Interviewer: What is the target?

Designer: A DUF2695 domain-containing protein from Planctomycetota, possibly just one domain of it. The binder is a nanobody.

Interviewer: The target's sequence is: MSDPKADARAKLGLSADQFKSLRAFLDGSSFKIKPVCDHSHTRTEEWAGRMGLDMEALVDVLKSMGGACDCKVLAQVTPDKFGW

The starting nanobody's is: QVQLQESGGGLVQAGGSLRLSCAASGRISRSILVGWFRQAPGTEREFVAAIGTYRGTTYYADSVKGRFTISIDKAKNTVYLQMNSLKPEDTAVYYCAAGEIEPSGNLEVYWGQGTQVTVSS

This is the structural model for those sequences.
Amino acid sequence: MSDPKADARAKLGLSADQFKSLRAFLDGSSFKIKPVCDHSHTRTEEWAGRMGLDMEALVDVLKSMGGACDCKVLAQVTPDKFGW
Amino acid sequence: QVQLQESGGGLVQAGGSLRLSCAASGRISRSILVGWFRQAPGTEREFVAAIGTYRGTTYYADSVKGRFTISIDKAKNTVYLQMNSLKPEDTAVYYCAAGEIEPSGNLEVYWGQGTQVTVSS
């Protein structure tokens, strides 16, 4: 018996608070930066490295959910996919 | 929590250069971003430049791109802003800022006290 949203949360491997932190970092609002999309995961990797997480694993899972780059992570990997 | 002290401000002629320094009291690498903002009288504080402490990714406001360079020396716990081709419009108080991720996941921003930069024509 599986819950698709619980399966998605398990695959993501972040807490709800960590996920909110990632999204806030990517949108630049906390530091008043307007990010320019460079079609990479450079900003996700910056965040993951600071958090001590496996960058490659996180980027791979985000790609599988439609997050082809930092801007697509914001647009496609949304809280509702996780029941958040 | 990091404490920040700016230095290197002063009076300079248009076209000149200055280098600002921001010394951190705690480990600068605890911050995910460190950067510079500025505020001229009668205006809101605006973003100038930032650098990521893990990978060194840089960010610049359009108004300074190509003229200003941000860099970090982690061993000295210091962030620099090299300002070239200065214009009177660059006149402002420059603030160092550091963003730290709190246990809650929120990004908290810590500010220095500011250093005055005045560019005369």
């Amino acid at each position: 018996m599986s819950d698709p949203k619980a399966d998605a949360r398990a695959k993501l491997g972040l807490s709800a608070d960590q996920f909110k932190s990632l999204r806030a970092f990517l949108d630049g609002s906390s530091f008043k930066i307007k990010p320019v999309c460079d079609h990479s995961h450079t900003r996700t990797e910056e965040w993951a490295g600071r958090m001590g997480l496996d960058m490659e694993a996180l980027v791979d899972v985000l790609k599988s959910m439609g997050g082809a780059c930092d801007c697509k992570v914001l647009a496609q990997v949304t809280p509702d996919k996780f029941g958040w | 929590q990091v404490q920040l002290q700016e230095s290197g401000g002063g009076l300079v002629q248009a076209g000149g250069s200055l280098r600002l320094s921001c010394a951190a009291s705690g480990r600068i690498s605890r911050s995910i971003l460190v950067g510079w903002f500025r505020q001229a009288p009668g205006t809101e504080r605006e973003f100038v430049a930032a650098i990521g402490t893990y990978r060194g990714t840089t960010y610049y406001a359009d108004s300074v791109k190509g003229r200003f360079t941000i860099s970090i020396d982690k061993a000295k716990n210091t962030v620099y802003l090299q300002m070239n081709s200065l214009k009177p419009e660059d006149t402002a108080v420059y603030y160092c800022a550091a963003g730290e991720i709190e246990p809650s996941g929120n990004l908290e921003v810590y500010w220095g006290q500011g250093t005055q930069v005045t560019v005369s024509s």

Numbering runs sequentially along each chain, with no antibody scheme. Where is the site?

Designer: It spans a helical stretch of the target containing Ser21 and Phe25, a loop containing Phe31 and Ile33, and a more charged helical stretch containing Arg43, Glu46, Arg50 and Met51. Every structure and outcome here is computed, and none is confirmed by experiment. Each mutant is compared with the template, meaning the best design so far.

Interviewer: Take R30A with S31A, in CDR1. The binder's Arg30 makes a backbone hydrogen bond to the target's Arg50, which its Ser31 only grazes. Does the pair bring stronger binding?

Designer: No, predicted binding matches the template's, so we keep the starting design. Ala30 retains the hydrogen bond and Ala31 the light touch. A backbone bond needs no particular side chain, which probably explains the tolerance.

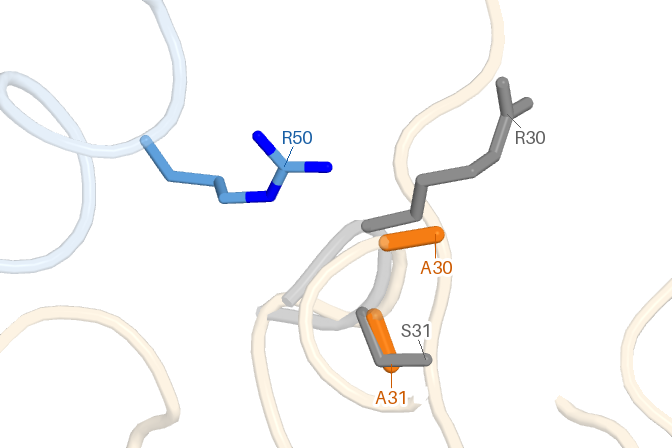
R30A and S31A near the target's Arg50, with old side chains in gray, new ones in orange and target residues in blue. Here and below, any dashes link polar atoms that lie close in one sampled model; the text follows the consensus of the predictions, so the two can differ.

Interviewer: In CDR2, Ala50 rests against the target's Phe31. Is A50I an upgrade?

Designer: No, a predicted downgrade. Ile50 meets the target's Ile33 instead, and the binder's Tyr59 picks up the target's Val36. The bulkier, branched side chain may not fit where alanine meets the Phe31 ring.

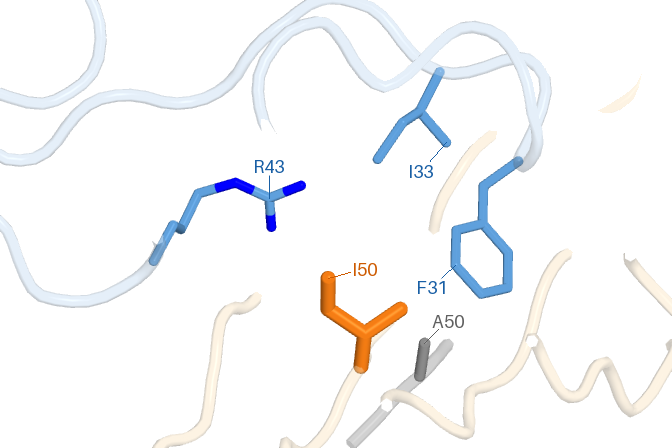
A50I with the target's Phe31, Ile33 and Arg43.

Interviewer: Gly35, in CDR1, just brushes the target's Phe31. Would G35E leave binding unaffected?

Designer: No, predicted binding drops sharply, and the complex cannot be placed reliably. With no contacts to read, I can only infer that a charged side chain is unwelcome in a small space beside an aromatic ring.

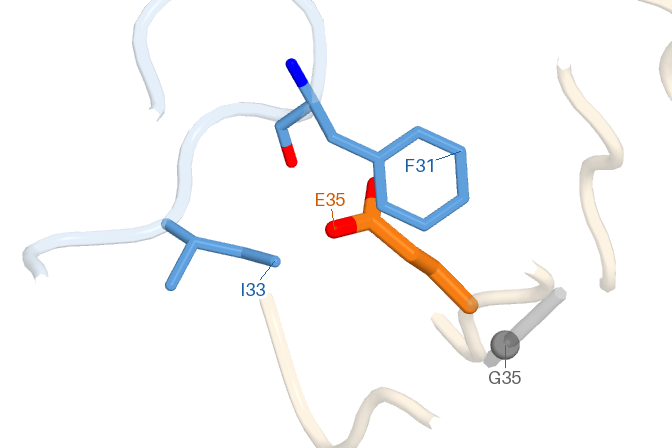
G35E laid onto the template's pose, with the target's Phe31 and Ile33.

Interviewer: Ser29, also in CDR1, has a backbone hydrogen bond to the target's Arg50. Does S29F strengthen binding?

Designer: No, it is predicted to bind about equally, and the template stays. The bond persists, and the binder's Leu107 gains contact with the target's Phe31. The new ring finds nothing to lie against, which may be why it adds nothing.

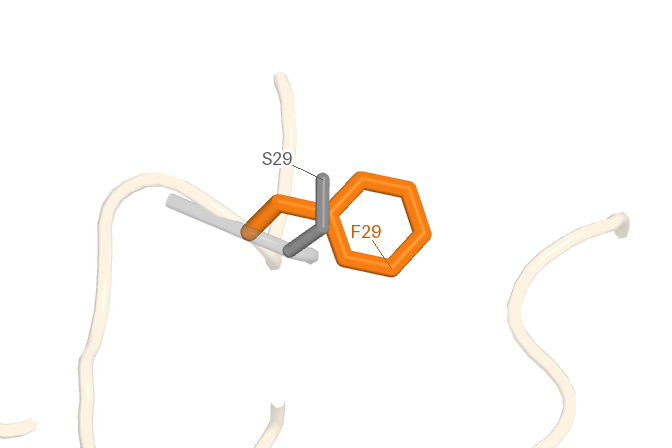
S29F, with no target residue near enough to be drawn.

Interviewer: Now R55K with G105Y. In CDR2, Arg55 lies against the target's Glu45 and Glu46, with a salt bridge to the first and a backbone hydrogen bond to the second. In CDR3, Gly105 has a backbone hydrogen bond to the target's Ser21. Is the pair an upgrade?

Designer: Yes, a predicted upgrade, and it becomes the template. Lys55 keeps arginine's contacts, and the binder's Thr57 adds a hydrogen bond to the target's Glu46. Tyr105 keeps its bond while spreading over the target's Asp17, Gln18 and Met51. That added surface could help, but this mutant cannot separate the two swaps.

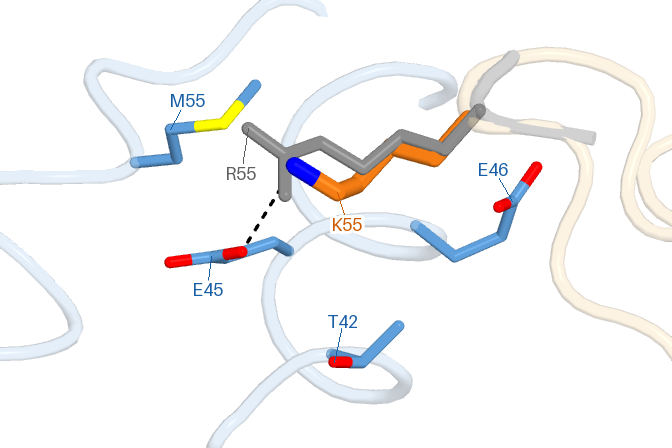
R55K with the target's Thr42, Glu45, Glu46 and Met55.

Interviewer: So Lys55 now holds the salt bridge to the target's Glu45 and the contacts with Glu46. Would K55T leave binding unaffected?

Designer: No, predicted binding rises, and this is the new template. Thr55 gives up the salt bridge but keeps the backbone bond and adds another hydrogen bond to the target's Glu46. The binder's Thr57 loses its bond to that glutamate, while its Ile32 gains contact there. A short hydroxyl side chain may be worth more here than a flexible ion pair.

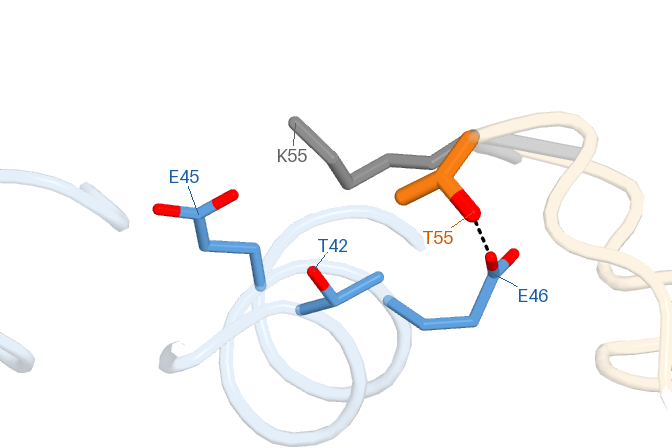
K55T with the target's Thr42, Glu45 and Glu46.

Interviewer: Nearby, Thr53 makes a backbone hydrogen bond to the target's Glu46. Does T53S give stronger binding?

Designer: No, modelled binding weakens. Ser53 keeps the bond, and the binder's Arg30 is no longer close to the like charge of the target's Arg50, so the contacts don't explain the loss. Threonine's methyl group might help hold the loop's shape.

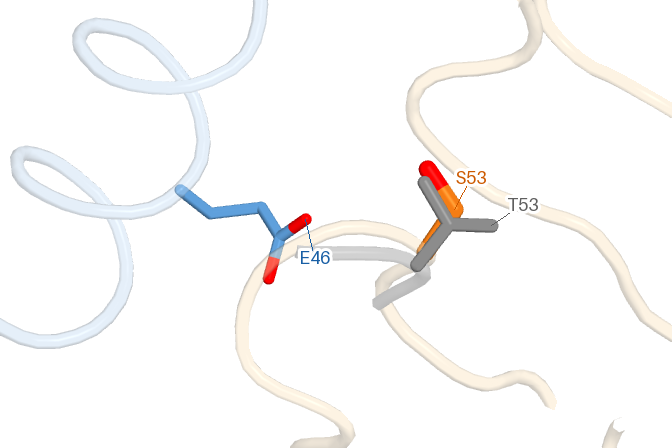
T53S beside the target's Glu46.

Interviewer: Tyr59, in CDR2, leans on the target's Ile33 and Arg43. Is Y59L an upgrade?

Designer: No, the prediction is a downgrade. Leu59 hardly reaches either residue. The binder's Phe47 also loses the target's Lys32, and its Ala50 loses the target's Phe31. Being hydrophobic seems insufficient without the ring's reach and flat face.

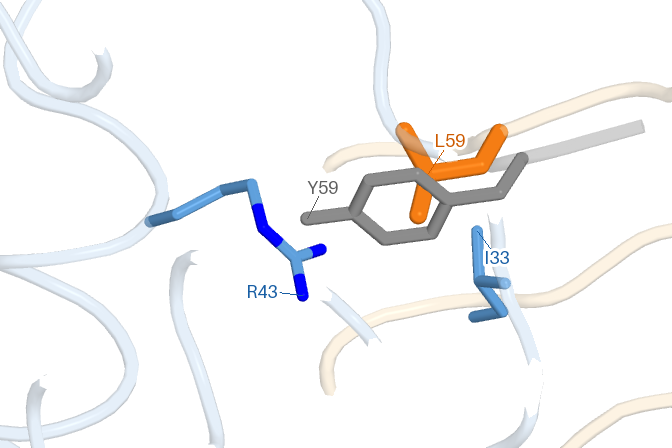
Y59L with the target's Ile33 and Arg43.

Interviewer: Gly52, in CDR2, makes only glancing contact with the target's Glu46. Would G52P leave binding unaffected?

Designer: No, predicted binding falls steeply. Pro52 does press against that glutamate, but the binder's Tyr59 and Phe47 lose the target's Ile33 and Lys32, respectively. The loop probably needs glycine's small size or backbone freedom.

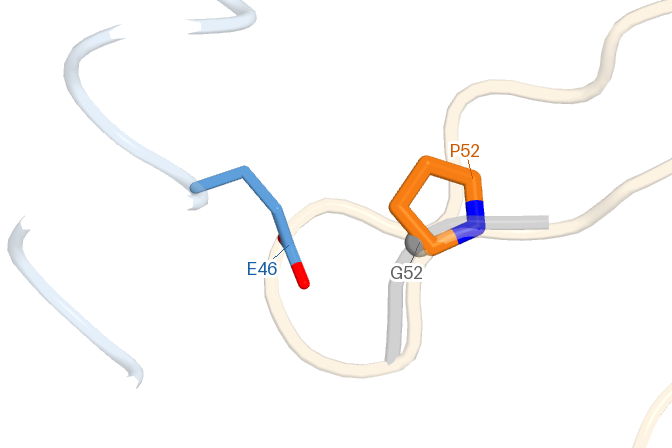
G52P beside the target's Glu46.

Interviewer: Tyr105 covers the target's Asp17, Gln18 and Met51, with its backbone bond to Ser21. Does Y105Q strengthen binding?

Designer: No, binding is expected to weaken. Gln105 keeps all of those except Met51, and the binder's Phe47 loses the target's Lys32. Aromatic rings sit well against methionine, so that contact may be much of tyrosine's value.

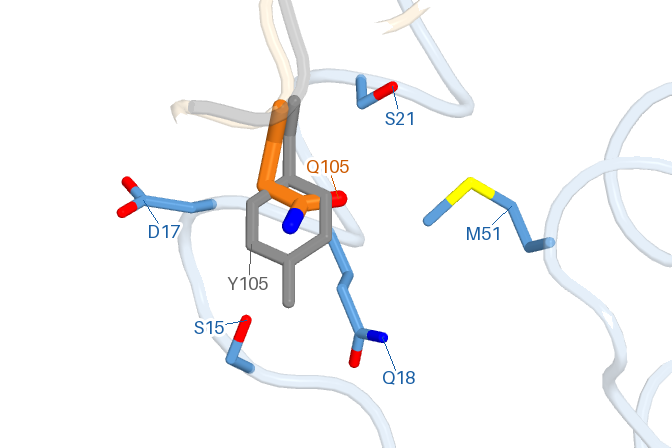
Y105Q with the target's Ser15, Asp17, Gln18, Ser21 and Met51.

Interviewer: Consider S29N with I101V. In this template Ser29 only skims the target's Arg50, while Ile101, in CDR3, sits against the target's Met51. Is this an upgrade?

Designer: No, a large predicted downgrade. Both new residues keep those contacts, though the binder's Phe47 loses the target's Lys32. That hardly explains so big a fall. Valine may fill the space less well, but neither swap can be blamed alone.

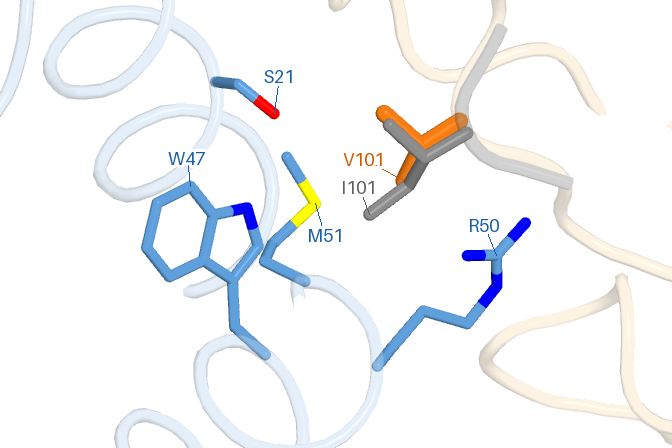
I101V with the target's Ser21, Trp47, Arg50 and Met51.

Interviewer: Back to Tyr59, against the target's Ile33 and Arg43. Would Y59E leave binding unaffected?

Designer: No, computed binding drops a long way. Glu59 forms a salt bridge with Arg43 but abandons Ile33. As with leucine, the binder's Phe47 and Ala50 lose the target's Lys32 and Phe31. An ion pair apparently cannot replace the ring's packing.

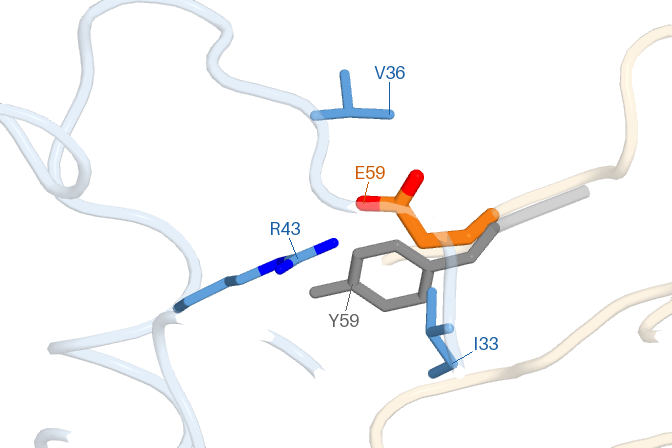
Y59E with the target's Ile33, Val36 and Arg43.

Interviewer: And Y105P, replacing the ring that lies over the target's Asp17, Gln18 and Met51? Is binding stronger?

Designer: No, it is predicted to be weaker. Pro105 keeps the backbone bond and meets the target's Lys20 and Ser21, but loses all three of those contacts. The binder's Ile101 and Leu107 gain the target's Arg50 and Phe31, evidently without making up the difference. Like glutamine, proline misses Met51, which supports the case for the ring.

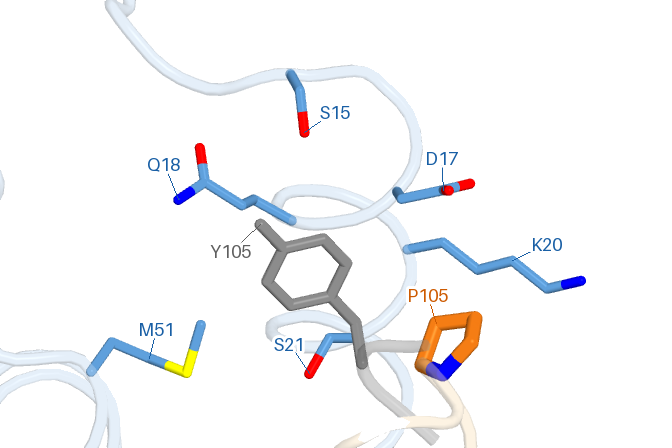
Y105P with the target's Ser15, Asp17, Gln18, Lys20, Ser21 and Met51.

Interviewer: Gly99, in CDR3, scarcely contacts the target's Phe31. Is G99L an upgrade?

Designer: Yes, a predicted upgrade, so it becomes the template. Leu99 nestles against the target's Phe25, Ser30 and Phe31. The binder's Ile101 gains the target's Arg50 and its Leu107 gains Ala24, though its Phe47 loses Lys32. Leucine probably fills a hydrophobic gap that glycine leaves empty.

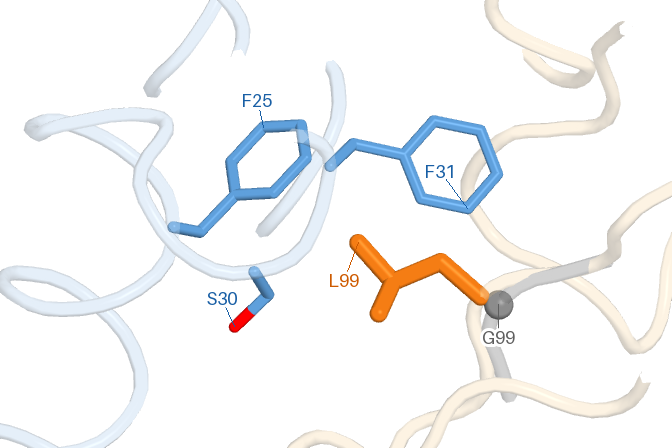
G99L with the target's Phe25, Ser30 and Phe31.

Interviewer: Take G52K with L107M. Gly52 grazes the target's Glu46, and Leu107, in CDR3, lies on the target's Ala24, Phe25 and Ser30. Would the pair leave binding unaffected?

Designer: No, predicted binding falls sharply, and no trustworthy pose emerges. Given the proline result, I suspect crowding at the binder's position 52, but methionine could contribute too.

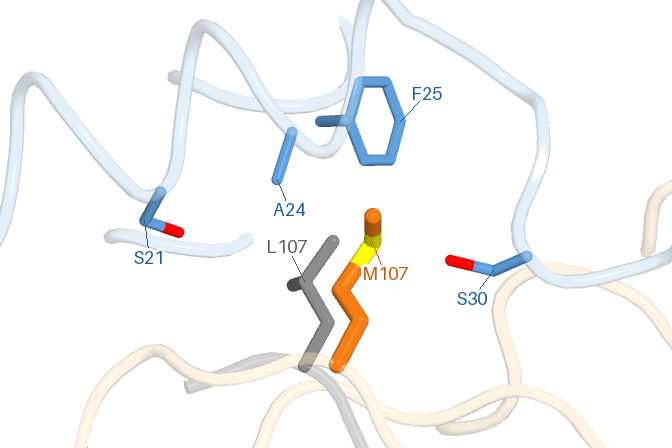
L107M with the target's Ser21, Ala24, Phe25 and Ser30.

Interviewer: What about Y59R with L107I? Tyr59 now rests on the target's Ile33, and Leu107 on its Ala24, Phe25 and Ser30. Does the pair strengthen binding?

Designer: No, modelled binding is far weaker. Arg59 reaches the target's Ile33 and Val36 and hydrogen-bonds to the backbone of Lys34, but brings positive charge near Arg43. Ile107 keeps leucine's contacts, yet the binder's Leu99 loses the target's Phe25 and Ser30, and its Ile101 loses Arg50. Repulsion, disturbed CDR3 packing or both could be responsible.

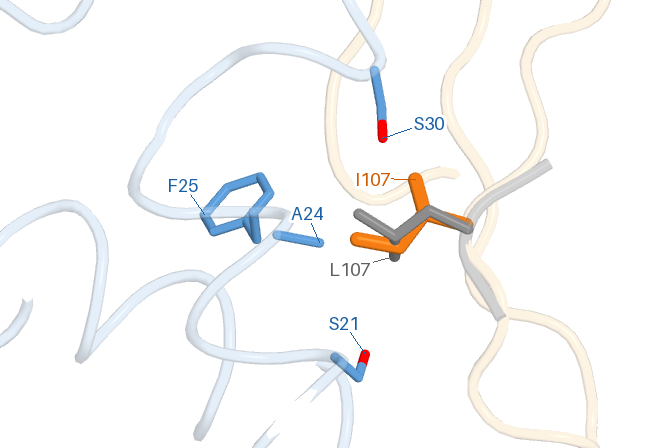
L107I with the target's Ser21, Ala24, Phe25 and Ser30.

Interviewer: Which design comes out best overall?

Designer: The one carrying R55T, G99L and G105Y. It has a confidently modelled interface and is predicted to bind far better than the start.

Its sequence is: QVQLQESGGGLVQAGGSLRLSCAASGRISRSILVGWFRQAPGTEREFVAAIGTYTGTTYYADSVKGRFTISIDKAKNTVYLQMNSLKPEDTAVYYCAALEIEPSYNLEVYWGQGTQVTVSS

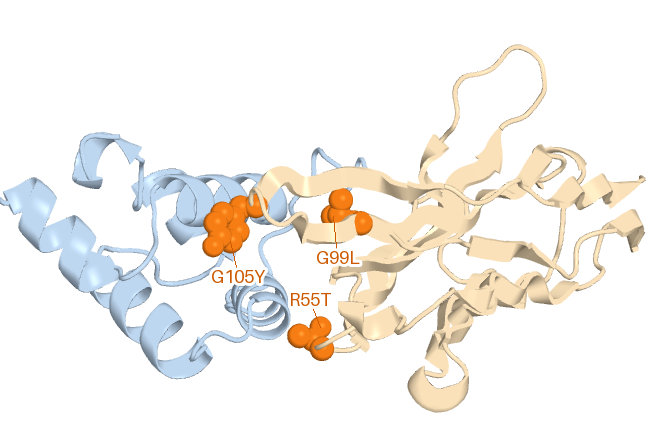
The final complex, with the target in pale blue, the binder in pale orange and side chains that differ from the start as orange spheres.

Interviewer: So what does this target want from a binder?

Designer: The predictions favor hydrophobic cover for the target's Phe25 and Phe31, supplied by the binder's Ile32, Leu33, Phe37, Ala50, Ala97, Leu99, Leu107 and Val109. They favor tyrosine at binder position 59, against the target's Ile33, and at 105, reaching its Met51, where the binder's Ile101 also sits. The target's Glu46 takes backbone hydrogen bonds from binder residues 53 to 55, with threonine preferred at 53 and 55.

On the binder, the predictions argue against giving up either tyrosine, enlarging Ala50, putting a charge at Gly35 or replacing Gly52. Salt bridges seem a poor trade for close fit, and a glycine looks worth filling only where there is room, as at position 99 beside the target's two phenylalanines.